A protein surface that mixes charged side chains with nonpolar ones poses a double problem: a binder must cover the nonpolar groups while replacing the water it strips from the charges. This study set a nanobody against such a surface, on a lipoyl-binding domain-containing protein from unclassified Spirochaetota. All structures and binding effects came from computation rather than measurement.

Target sequence: MAKAVVMPRSDVMTTESTFIVWLKDVGEPVEIGEPLFQVETEKSVLDIESLYEGVLLETFAEPGQVYGIGVPIGIIGSPGEKYDREALLGRKENSE

Starting nanobody: QVQLQESGGGSVQAGGSLRLSCVASGSISSIYLSDWYRQAPGKQRELVAGISSSGTTPYGDFVKGRFTISRDNAKNTVYLQMDSLKPEDTAVYYCAAFASDRSGSAGLYWGHGTQVTVSS

Numbering ran sequentially along each chain, without an antibody scheme. Each variant was made from the best design so far, called the baseline.

## Variant 1: position 35

The first change was aspartate 35 to serine, in the binder's CDR1 loop. The starting design had no reliable placement on the target, so its contacts were unknown. Introducing serine was predicted to lower binding. The variant could not be placed reliably either, leaving the result unexplained.

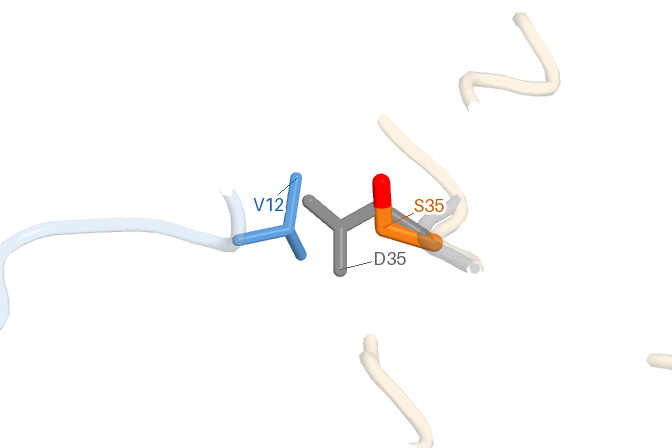
Aspartate 35 to serine near target Val12, with the old binder laid onto the new pose (old side chain gray, new orange, target residues blue). The close-ups each come from a single predicted structure, whose polar contacts are dashed; the text counts only contacts that most of the models share.

## Variant 2: positions 33 and 105

Leucine 33 to arginine in CDR1 was paired with serine 105 to methionine in CDR3. When both were introduced, the prediction was looser binding. No dependable complex emerged to suggest why, and both were dropped.

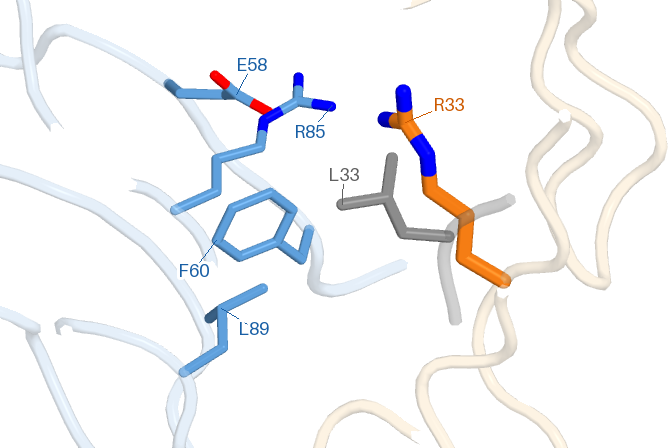
Leucine 33 to arginine, with target Glu58, Phe60, Arg85 and Leu89.

## Variant 3: position 108

Leucine 108 to lysine put a charge into CDR3. With lysine in place, the binder appeared in the model to underperform the baseline. Its contacts remained uncertain, and the starting design stood.

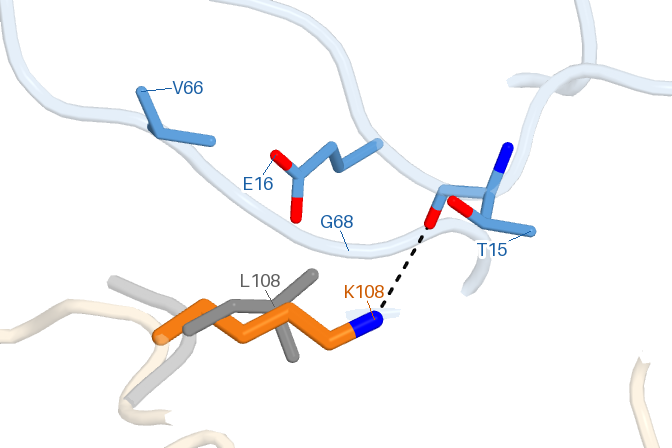
Leucine 108 to lysine near target Thr15, Glu16, Val66 and Gly68, with the old binder laid onto the new pose.

## Variant 4: positions 52 and 98

Serine 52 to threonine in CDR2 accompanied phenylalanine 98 to leucine in CDR3; neither old residue had assignable contacts. In predicted binding, this variant was greatly improved, and it became the baseline.

The nanobody now had a credible placement. Its Thr52 hydrogen-bonded to and rested against target Glu62, while its Leu98 met target Pro72. Threonine's added methyl may have steadied the hydroxyl, and leucine may have fitted the proline better than a rigid ring, but their contributions could not be separated.

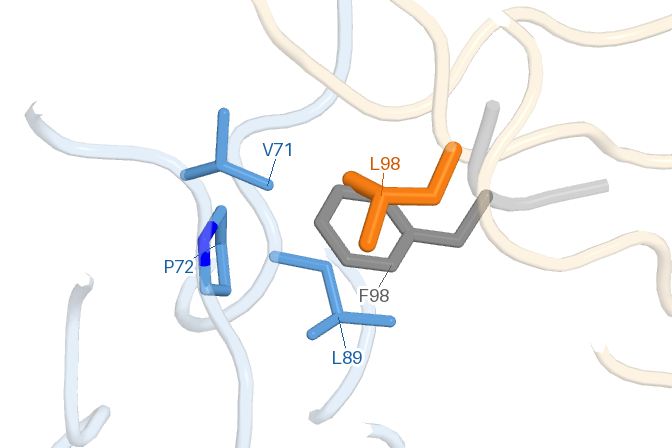
Phenylalanine 98 to leucine, with target Val71, Pro72 and Leu89.

## Variant 5: position 107

Glycine 107 to methionine added a side chain where the binder had only grazed target Leu89, Gly90 and Lys92. This binder was expected to bind far less avidly than the baseline. It lost its defined placement, perhaps because the loop needed glycine's small size or backbone freedom.

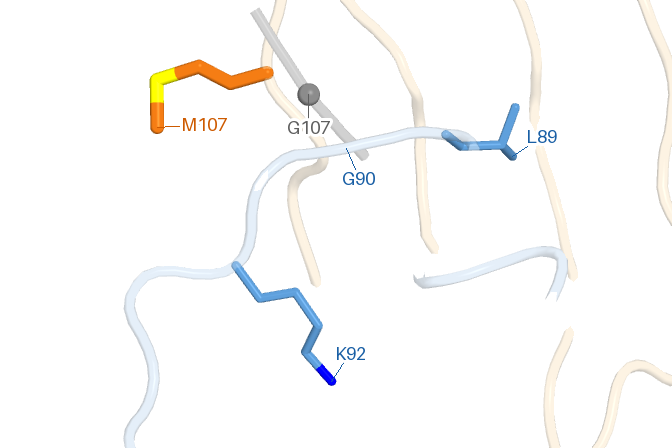
Glycine 107 to methionine, with target Leu89, Gly90 and Lys92.

## Variant 6: positions 33 and 108

Leucine 33 to arginine came with leucine 108 to valine. Binder Leu33 had lain against target Phe60; Leu108 had touched target Glu86 and Leu89 and made backbone-to-backbone hydrogen bonds with Gly90 and Lys92. Introducing the pair sharply lowered predicted binding and left no trustworthy complex. A charge beside the phenyl ring or a shorter, beta-branched residue in CDR3 could each have been responsible.

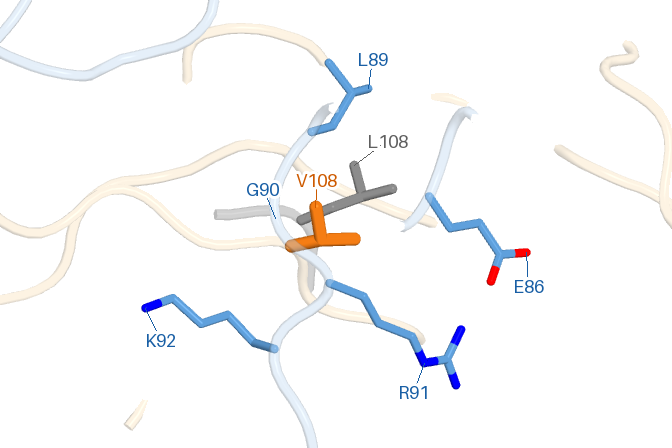
Leucine 108 to valine, overlaid on the earlier pose, with target Glu86 and Leu89 through Lys92.

## Variant 7: position 109

Tyrosine 109 to tryptophan enlarged a CDR3 ring that leaned on target Lys92. When it was introduced, the model showed tighter binding, and the change was carried forward.

Trp109 still lay against that lysine, and its broader face plausibly covered the long side chain better. Elsewhere, binder Tyr37 gained contact with target Glu86, while binder Ser54 stopped packing against target Glu62.

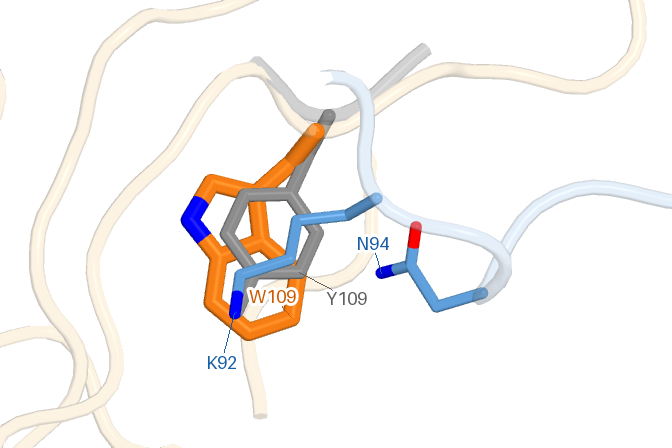
Tyrosine 109 to tryptophan, with target Lys92 and Asn94.

## Variant 8: positions 108 and 109

Leucine 108 to lysine was combined with tryptophan 109 to tyrosine. The old residues had together engaged target Glu86, Leu89, Gly90 and Lys92. With these changes in place, the modelled binder fell far short of the baseline and had no settled position.

Since Tyr109 had supported a defined complex earlier, lysine was the likelier cause. Its charge may have been unwelcome beside target Leu89 and the nearby basic residues.

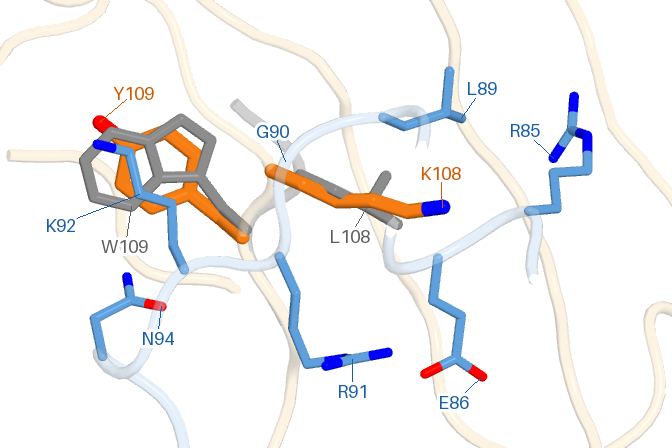
Leucine 108 to lysine and tryptophan 109 to tyrosine, overlaid on the earlier pose, with target Arg85, Glu86, Leu89 and Lys92.

## Variant 9: position 108

Leucine 108 to tyrosine placed a ring where leucine had met target Glu86 and Leu89. Predicted binding was essentially unchanged, and leucine stayed.

Tyr108 kept those contacts and the backbone bonds to target Gly90 and Lys92, adding packing against Gly90 and a hydrogen bond to Arg85. Binder Leu98 reached target Val71, and binder Trp110 and His112 bonded to target Asn94, but binder Tyr37 lost target Glu86. The extra contacts brought no evident advantage.

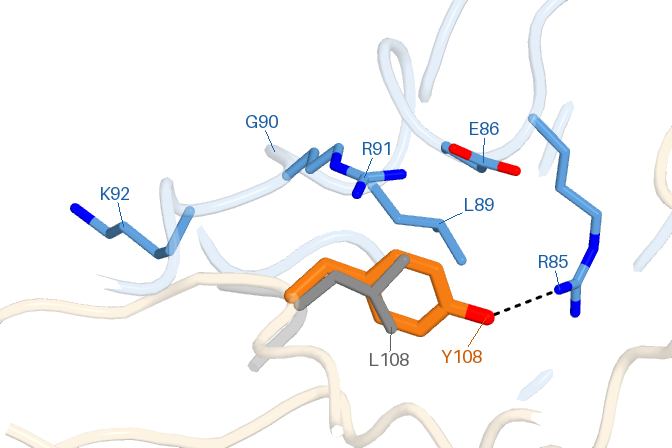
Leucine 108 to tyrosine, with target Arg85, Glu86 and Leu89 through Lys92.

## Variant 10: position 106

Alanine 106 to threonine altered a CDR3 residue that brushed target Val71 and Lys92. This binder was expected to bind about as avidly as the baseline, which was retained.

Threonine touched the same residues just as lightly, suggesting a peripheral side chain. Binder Tyr59 gained contact with target Glu58, while binder Thr56 lost a hydrogen bond to target Glu62.

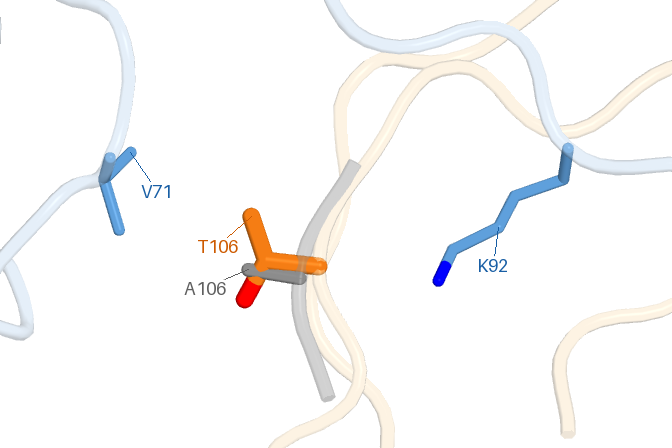
Alanine 106 to threonine, with target Val71 and Lys92.

## Variant 11: positions 59 and 105

Tyrosine 59 to methionine in CDR2 joined serine 105 to aspartate in CDR3. The tyrosine had packed against and hydrogen-bonded to target Arg85, and the serine had hydrogen-bonded to target Lys92. Introducing both raised predicted binding, giving a new baseline.

Met59 lay against target Glu58, Asp105 formed a salt bridge with target Lys92, and binder Leu98 gained contact with target Leu89. Charge pairing offered a plausible explanation, although neither change was tested alone.

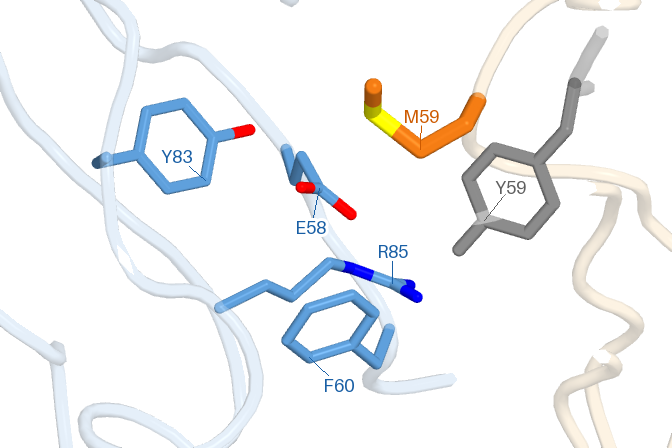
Tyrosine 59 to methionine, with target Glu58, Phe60, Tyr83 and Arg85.

## Variant 12: positions 58 and 108

Proline 58 to isoleucine in CDR2 was tried with leucine 108 to tyrosine. The proline had skimmed target Thr59 and Phe60; the leucine's backbone now bonded to target Leu89 as well as Gly90 and Lys92. When both were introduced, computed binding held roughly steady, and neither was kept.

Ile58 only grazed target Glu58 and Arg85. Tyr108 again hydrogen-bonded to target Arg85 but lacked the backbone bond to Leu89. Binder Leu98 lost target Leu89, and binder Ala106 lost its backbone bond to target Lys92, so gains and losses may have cancelled.

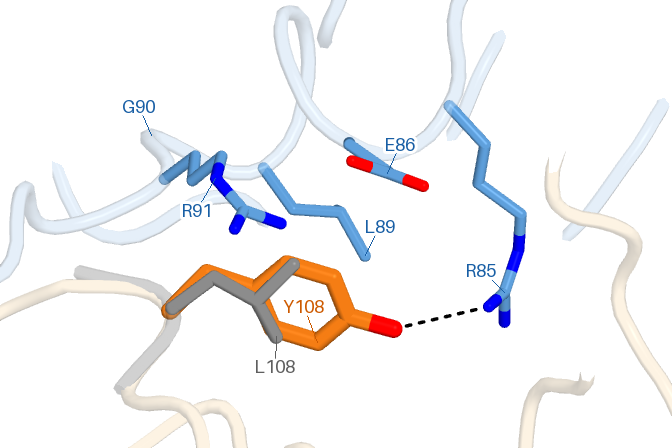
Leucine 108 to tyrosine, with target Arg85, Glu86 and Leu89 through Arg91.

## Variant 13: positions 35 and 54

Aspartate 35 to glycine accompanied serine 54 to tyrosine. The aspartate had formed a salt bridge with target Arg85, and the CDR2 serine a hydrogen bond with target Glu62. With both changes in place, the binder was predicted to underperform the baseline badly. It could no longer be placed reliably, possibly through loss of the charge pair, crowding by the ring, or both.

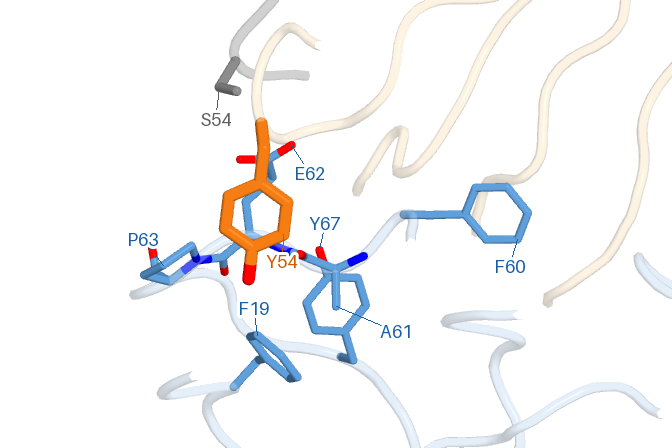
Serine 54 to tyrosine, overlaid on the earlier pose, with target Phe60, Glu62, Pro63 and Tyr67.

## Variant 14: position 32

Tyrosine 32 to arginine replaced a CDR1 ring resting on target Tyr67 and Val71. In modelled binding, the variant was severely impaired. No well-defined complex remained, suggesting that a flexible cation could not substitute for a ring on this largely nonpolar patch.

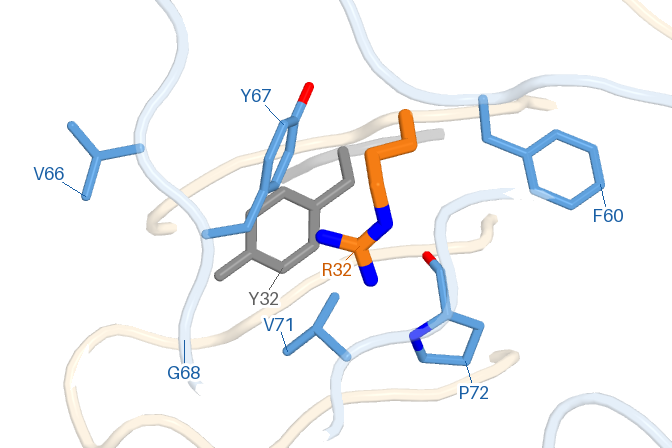
Tyrosine 32 to arginine, with target Phe60, Tyr67, Val71 and Pro72.

## Variant 15: positions 98 and 107

Leucine 98 to isoleucine was paired with glycine 107 to phenylalanine. The leucine had covered target Pro72 and Leu89, while the glycine lightly touched Leu89, Gly90 and Lys92. This binder was expected to bind far less avidly than the baseline, and its placement became uncertain. The earlier methionine result pointed to bulk at position 107, though isoleucine may have contributed.

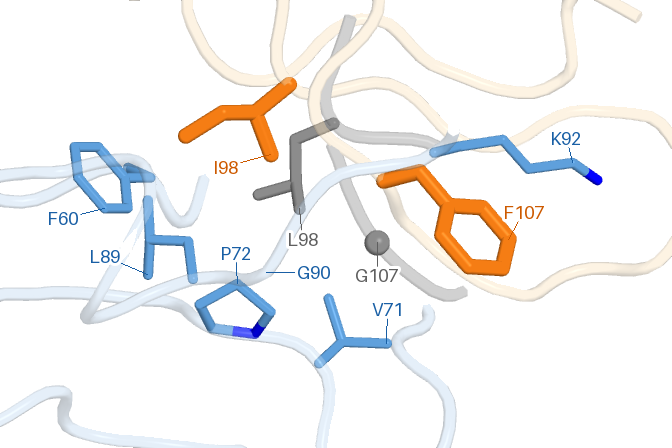
Leucine 98 to isoleucine and glycine 107 to phenylalanine, with target Pro72, Leu89, Gly90 and Lys92.

## Variant 16: positions 54 and 98

Serine 54 to arginine came with leucine 98 to tyrosine. The serine had bonded to target Glu62, and the leucine had contacted target Pro72 and Leu89. Introducing them greatly lowered predicted binding.

Arg54 lay against target Glu62 and hydrogen-bonded to Thr59. Tyr98 touched target Phe60, Pro72 and Leu89 and bonded to the Pro72 backbone. However, binder Tyr37 lost target Arg85 and Glu86, and binder Ser53 lost target Gln65. The larger side chains may have pushed these neighbors away.

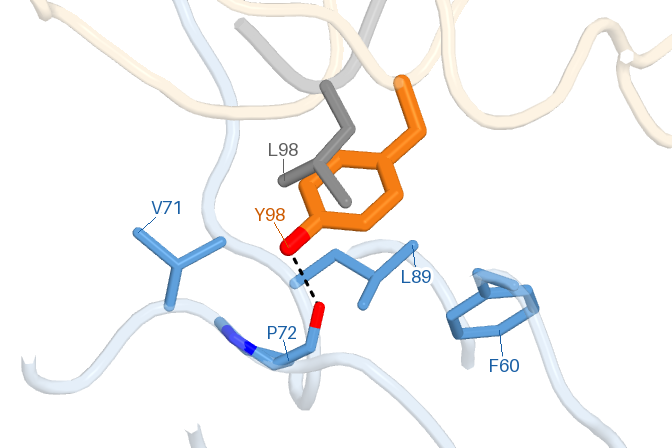
Leucine 98 to tyrosine, with target Phe60, Val71, Pro72 and Leu89.

## What the predictions favored

The best design was variant 11, carrying Thr52, Met59, Leu98, Asp105 and Trp109. It was predicted to bind far better than the start, with moderate confidence in its interface.

Final nanobody: QVQLQESGGGSVQAGGSLRLSCVASGSISSIYLSDWYRQAPGKQRELVAGITSSGTTPMGDFVKGRFTISRDNAKNTVYLQMDSLKPEDTAVYYCAALASDRSGDAGLWWGHGTQVTVSS

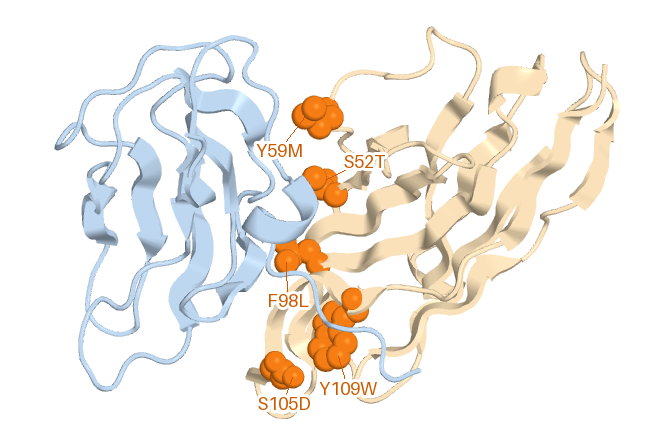
The final complex, with the target pale blue, the binder pale orange and side chains differing from the start as orange spheres.

The predictions favored nonpolar cover for the target's hydrophobic residues: binder Tyr32 on Tyr67 and Val71, Leu33 on Phe60, and Leu98 on Pro72 and Leu89. Around these, binder Asp35, Asp105 and framework Arg45 paired with target Arg85, Lys92 and Glu86, respectively. Small hydroxyl residues at binder positions 52 to 54 bonded to target Glu62 and Gln65.

Along target Leu89 to Lys92, the preferred CDR3 had glycine at 107, leucine or tyrosine making backbone bonds at 108, and tryptophan at 109. The predictions argued against arginine at 32, bulk at 107 and lysine at 108. On the weaker evidence of paired changes, they also discouraged arginine at 33, glycine at 35, large residues at 54, valine at 108 and replacing Leu98.